Student: The target is OLC1v1000770C1, a protein from Oldenlandia corymbosa var. corymbosa, or possibly one domain of it. Its site combines a beta strand near the start of the chain with neighboring helices.

The target sequence is: MQLFVPVLANDHYYLYVFNMLDGRVEVLDNMDTAIKHNIPFVAKYGETYNFLVEPFARYANSQRAIVAYARLRKLKEPKIIDLPWSNSENKTDCAVYMMCHMKTYKAGVDGYNCGIPPIGRTTRQKDAHQNKLDKLRIKYLT

The starting design, a 72-residue minibinder, is: MSFRFIFVIKIKDKKNRERLEERLLFFARRDDDDDDDDDAFQRFLRKADDVDKKKSPNDIYVFVFVKEDDDD

How are mutations in the binder judged?

Tutor: Every effect comes from how a predictive model rates the interface, so structures and outcomes alike are computed, not measured. Each design is built on the best so far, the incumbent, and compared with it.

Student: What does I60T+K67R do?

Tutor: It is predicted to be helpful and becomes the incumbent. On the binder's second strand, Arg67 still lies against target Phe4, but trades a backbone pairing with Gln2 for hydrogen bonds to the backbone of target Met102 and Tyr105. Arginine's multiple donors may explain the gain, though loop residue Thr60, still touching target Ala9, could contribute.

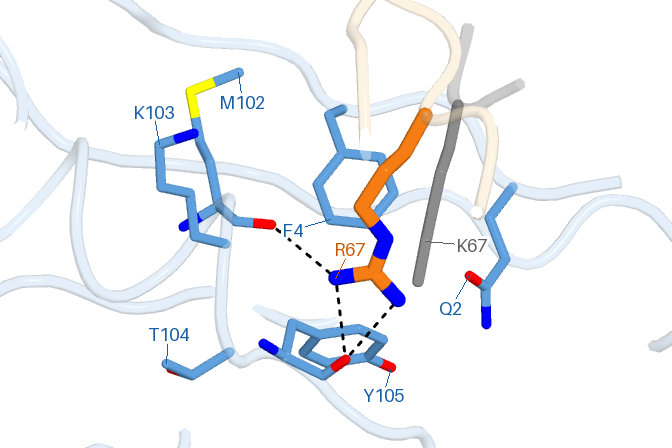
K67R, with the old side chain gray, the new one orange and target residues blue, including Phe4, Met102 and Tyr105. In every panel, a dashed line is a polar contact in that particular model; the text counts only contacts that most of the models share.

Student: How about I6L+L45M?

Tutor: Predicted binding is about the same, so the incumbent stays. In the first strand, Leu6 gives up isoleucine's contact with target Tyr59. In the second helix, Met45 keeps target Met99 and adds Tyr140, so loss and gain may cancel.

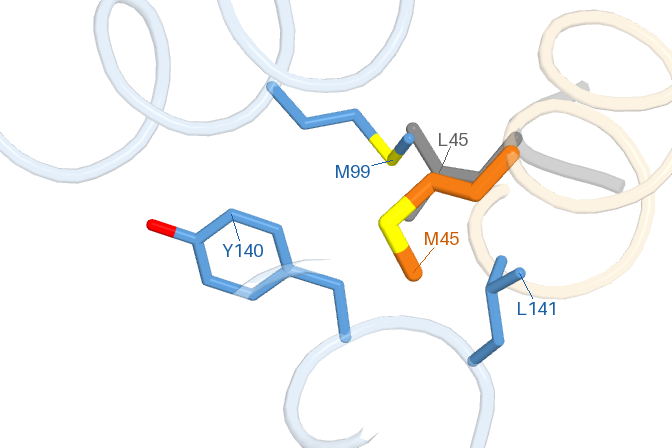
L45M beside target Met99, Tyr140 and Leu141.

Student: And F41Y+V51T?

Tutor: The pair is predicted to be harmless, but is not adopted. Both second-helix positions keep their target partners, Met102 for Tyr41, and Leu8 and Tyr13 for Thr51. These contacts seem to tolerate a hydroxyl group when shape is largely preserved.

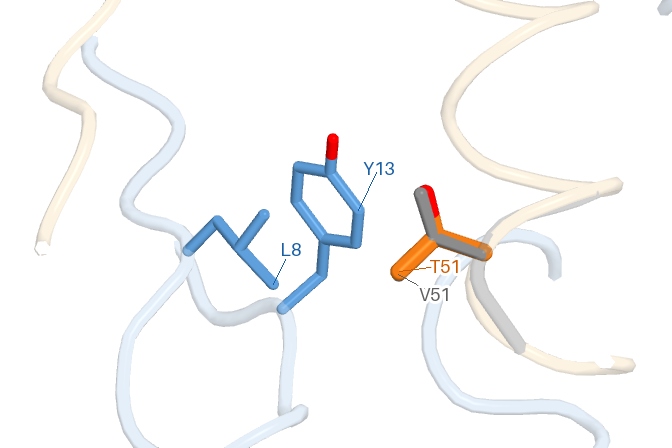
V51T with target Leu8 and Tyr13.

Student: What happens with E21Y+D52E?

Tutor: Predicted binding is stronger, and both mutations carry forward. In the first helix, Glu21 only grazes target Arg58, whereas Tyr21 rests against Arg58 and Tyr59. Binder Glu18 also gains a salt bridge to that arginine. In the second helix, Glu52 loses aspartate's hydrogen bonds to the backbone of target Cys94 and Ala95. Perhaps the broad aromatic ring outweighs that loss, but neither mutation is tested alone.

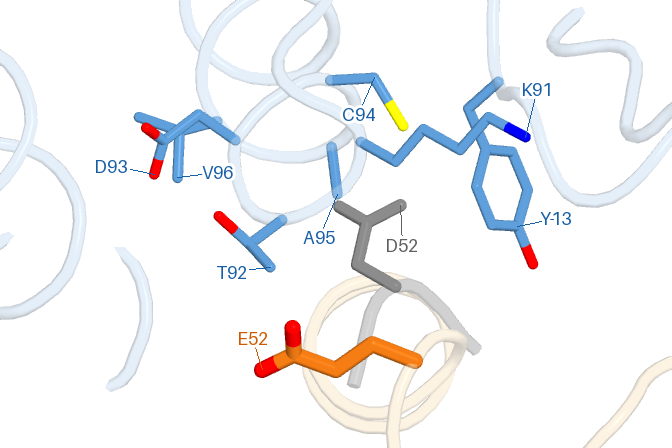
D52E near target Tyr13, Thr92, Cys94 and Ala95.

Student: How does F3W+E52L+R67I fare?

Tutor: It is predicted to be harmful and is dropped. Ile67 regains backbone pairing with target Gln2, but its hydrocarbon side chain cannot replace arginine's hydrogen bonds. Loop residue Trp3 loses target Phe4, while Leu52 picks up target Leu8. Binder Asp49 also loses its salt bridge to target Arg137, so several causes are plausible.

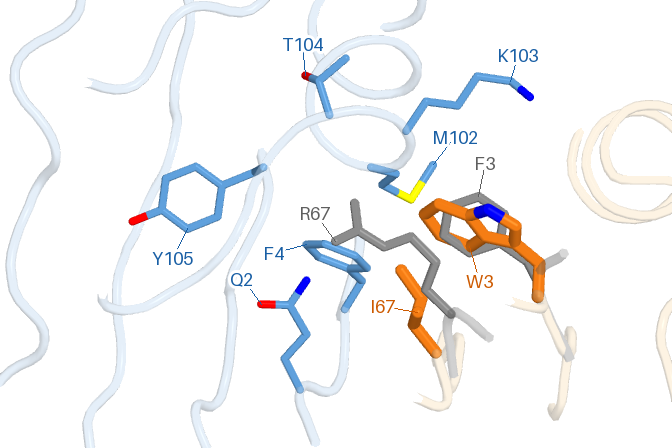
R67I and F3W around target Gln2, Phe4, Met102 and Tyr105.

Student: What about F3Y+E18F+R46M?

Tutor: Predicted binding is weaker, so the incumbent stands. Tyr3 adds a hydrogen bond to the backbone of target Met102, but Phe18 cannot keep the salt bridge to target Arg58, and second-helix Met46 loses a faint contact with target Leu141. The binder also shifts position, which makes blame hard to assign.

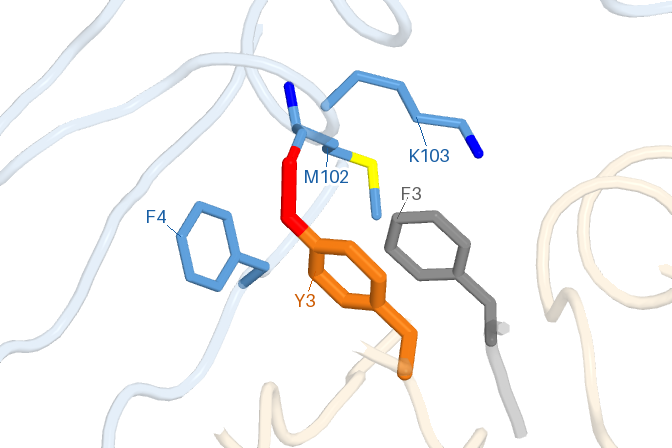
F3Y with target Phe4, Met102 and Lys103.

Student: And E18N+V62L?

Tutor: This design is also predicted to be harmful and is set aside. The larger Leu62, on the second strand, adds target Val5 to its contacts with Val7 and Leu52. Neutral Asn18 loses the bridge to target Arg58, and the pose moves again, suggesting that this charge pair helps position the first helix.

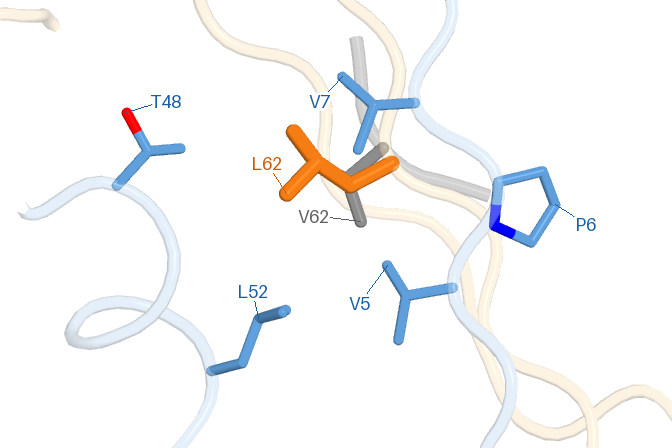
V62L among target Val5, Val7 and Leu52.

Student: What does N16D do alone?

Tutor: It strengthens predicted binding and joins the incumbent. Either residue at this first-helix position merely brushes target Phe51, so direct contact does not explain the result. The effect may be indirect: binder Arg17 gains contact with target Glu54, and binder Asp37 forms a salt bridge with target Lys103, although other contacts disappear.

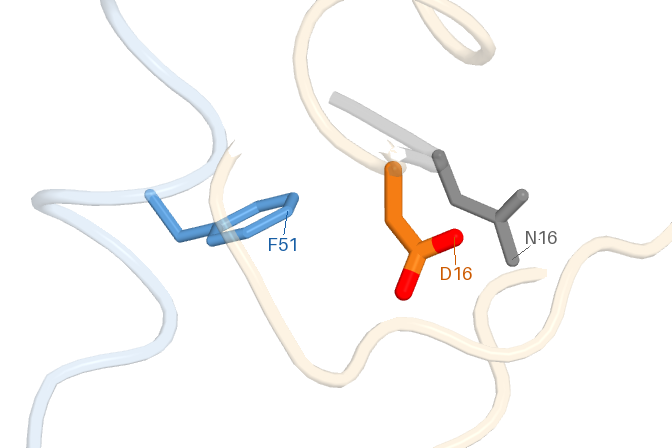
N16D next to target Phe51.

Student: What comes of E18H+L24R?

Tutor: Predicted binding is much weaker, and neither mutation is kept. Leu24 in the first helix nestles against target Pro55, Phe56 and Tyr59, a largely nonpolar patch that probably suits a charge poorly. Arg24 finds no lasting contact, His18 loses the bridge to target Arg58, and the binder shifts.

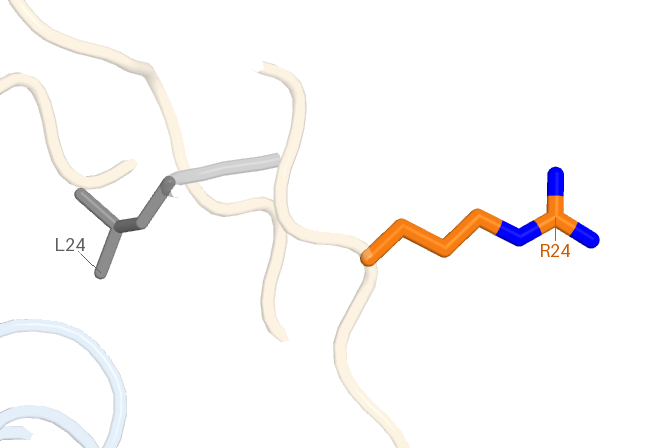
L24R, with the old binder laid onto the new pose and no target residue near enough to draw.

Student: How about M1S+F3L+V62G?

Tutor: Together they are predicted to be helpful, giving a new incumbent. Ser1, like the methionine it replaces, has no stable target partner. Leu3 keeps target Phe4 and Met102 but loses Lys103, and Gly62 gives up target Leu52. Binder Ile11 now reaches target Thr48 and Leu52, so removing the valine side chain may let that loop settle closer, though no mutation is isolated.

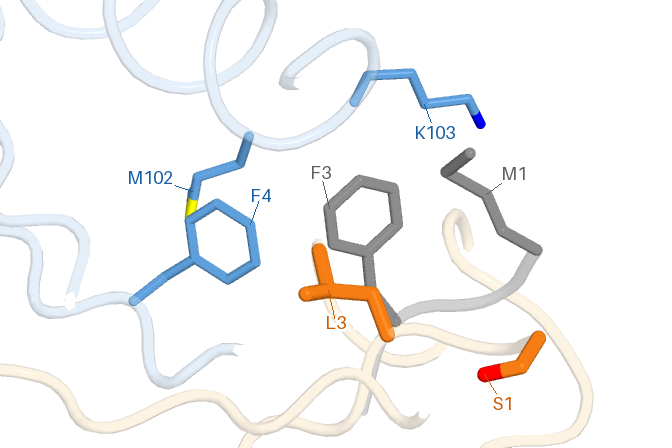
F3L and M1S with target Phe4, Met102 and Lys103.

Student: What is the effect of R17M+L25F?

Tutor: Predicted binding hardly changes, and the incumbent remains. Met17 lies against target Phe51 as arginine does, suggesting that this contact needs no charge. Farther along the first helix, Phe25 exchanges target Tyr59 for Ser62.

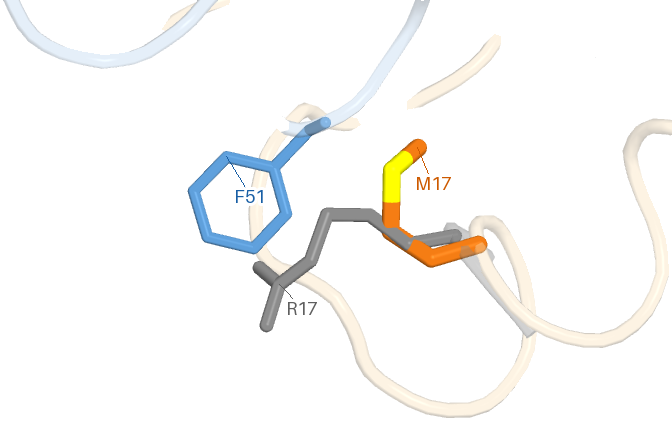
R17M beside target Phe51.

Student: And L45F+Y61A?

Tutor: That pair is predicted to be very harmful and is discarded. Phe45 keeps target Met99 and Leu141 and reaches further residues, including Ala95 and Tyr140, while second-strand Ala61 retains backbone pairing with target Leu8. These contacts do not explain the drop. The bulky ring might disturb the helix's seating, since binder Asp37 loses its salt bridge, or removing Tyr61 might destabilize the binder's strand.

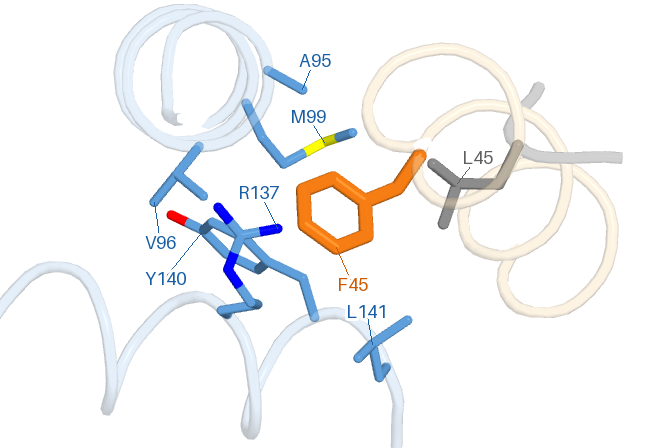
L45F among target Ala95, Met99, Arg137, Tyr140 and Leu141.

Student: What about F63L?

Tutor: Predicted binding is far weaker, so Phe63 stays. Leucine preserves this second-strand position's backbone pairing and packing with target Pro6, but loses target Tyr13. As a single mutation, it shows that the position matters, probably because the flat aromatic ring fills space that leucine cannot.

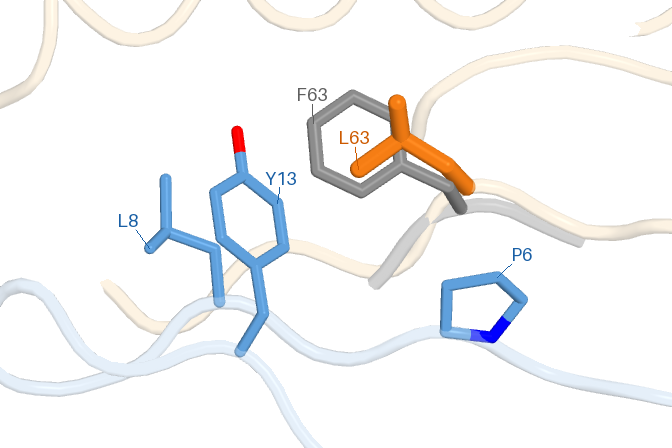
F63L with target Pro6, Leu8 and Tyr13.

Student: How does L25F+Q42R compare?

Tutor: It is predicted to be harmless, without displacing the incumbent. Phe25 touches target Ser62 as well as Tyr59, while second-helix Arg42 loses glutamine's hydrogen bond to the backbone of target Tyr140. That bond seems either dispensable or offset by the added packing.

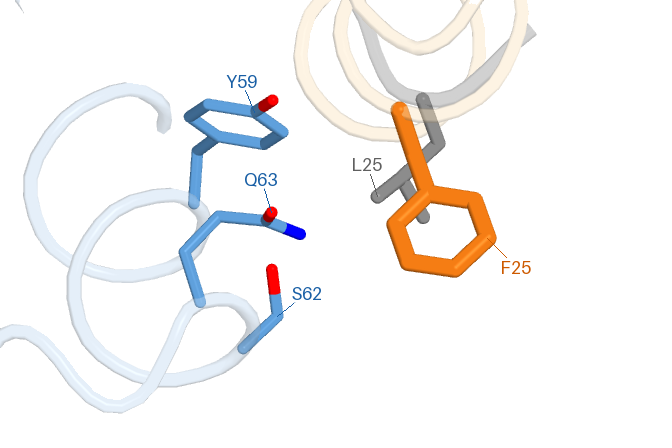
L25F near target Tyr59, Ser62 and Gln63.

Student: And R17L+L45M?

Tutor: Predicted binding stays level, so neither carries forward. Leu17 extends from target Phe51 to Glu54 and Pro55, whereas Met45 leaves target Met99 and Leu141 and only skims Ala95. Better packing by one helix may balance poorer packing by the other.

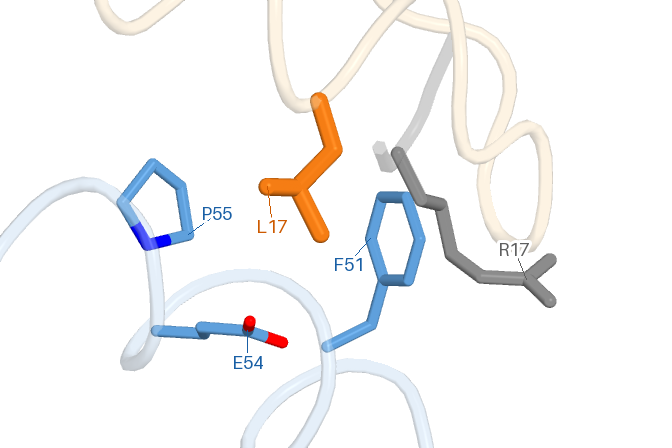
R17L alongside target Phe51, Glu54 and Pro55.

Student: What does I11F+F41V+E68I do?

Tutor: It leaves predicted binding essentially unchanged, and the incumbent holds. Phe11 covers the same target residues as isoleucine: Thr48, Phe51 and Leu52. The smaller Val41 scarcely reaches target Met99, Lys103 and Tyr140, and loop residue Ile68 loosens contact with target Met1. New contacts from binder Ile9 to target Phe51 and Leu52 may compensate.

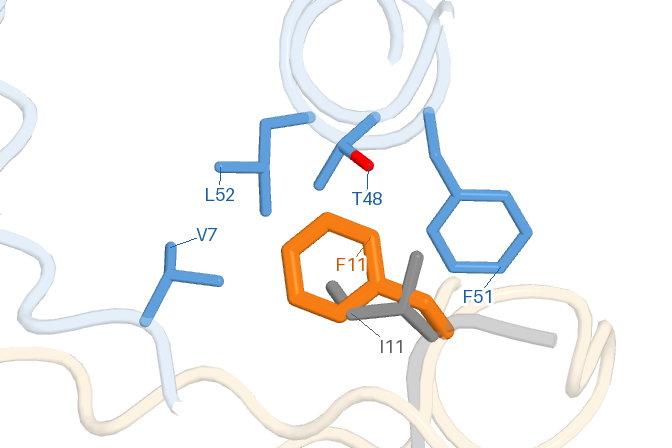
I11F with target Val7, Thr48, Phe51 and Leu52.

Student: What happens with I11R+R17D+L45Y?

Tutor: It is predicted to be very harmful and is rejected. No reliable bound arrangement emerges, so the new contacts are unknown. In the incumbent, Ile11 and Arg17 meet target Phe51, and Leu45 meets target Met99 and Leu141. New charges at the first patch, or a bulky ring at the second, could be responsible.

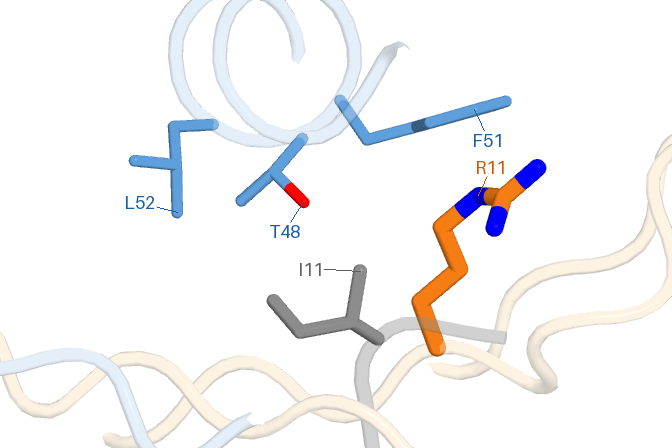
I11R with target Thr48, Phe51 and Leu52.

Student: How about L20I+Y21Q+L24F?

Tutor: Much weaker binding is predicted, so the incumbent is retained. Its Leu20, Tyr21 and Leu24 together cover target Pro55, Phe56, Arg58, Tyr59 and Ser62. Ile20 and Phe24 make no lasting contact, and Gln21 only grazes target Tyr59. Since two replacements remain hydrophobic, shape may matter on this helix face, though losing the tyrosine could also account for much.

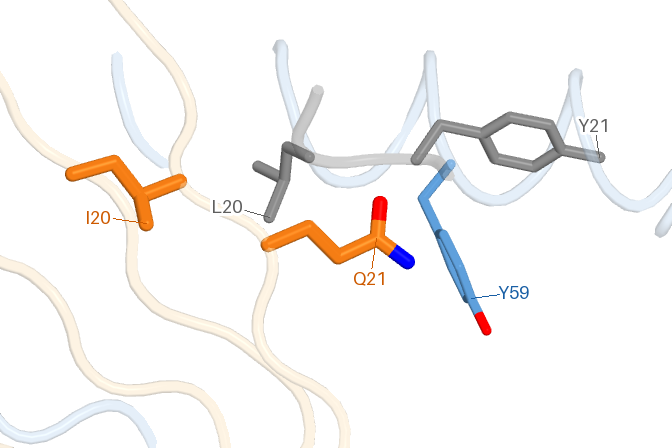
Y21Q and L20I near target Tyr59, with the old binder laid onto the new pose.

Student: Which design is best overall?

Tutor: The incumbent carrying M1S+F3L+N16D+E21Y+D52E+I60T+V62G+K67R, whose predicted binding is far stronger than the starting design's, with a confidently modelled interface.

Its sequence is: SSLRFIFVIKIKDKKDRERLYERLLFFARRDDDDDDDDDAFQRFLRKADDVEKKKSPNDTYGFVFVREDDDD

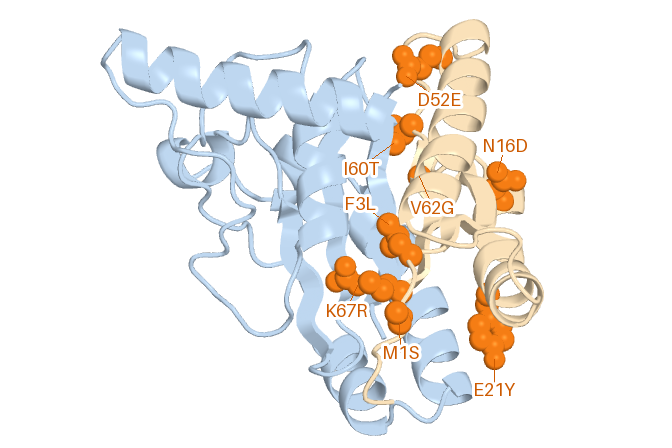
The whole final complex, with the target pale blue, the binder pale orange and side chains that differ from the start as orange spheres.

Student: So what does this target want from a binder?

Tutor: The predictions favor a strand that pairs with the target's strand through binder positions 61, 63, 65 and 67. Phenylalanine at 63, against target Pro6 and Tyr13, is the clearest side-chain preference. Arginine at 67 also appears useful for bonding to the target backbone.

They also favor a nonpolar face of binder Ile11, Leu20, Tyr21 and Leu24 along the target helix bearing Phe51, Phe56 and Tyr59, with aspartate at binder position 16 and glutamate kept at 18. On the second helix, leucine at 45 suits target Met99 and Leu141, and methionine is tolerated. Binder positions 17, 25 and 41 accept some variety.

The predictions argue against shrinking Phe63 to leucine, replacing Glu18, putting charge at 11 or 24, reshaping the first helix's packing face, or placing an aromatic ring at 45. Only the first warning rests on a lone mutation; the others are inferred from combinations.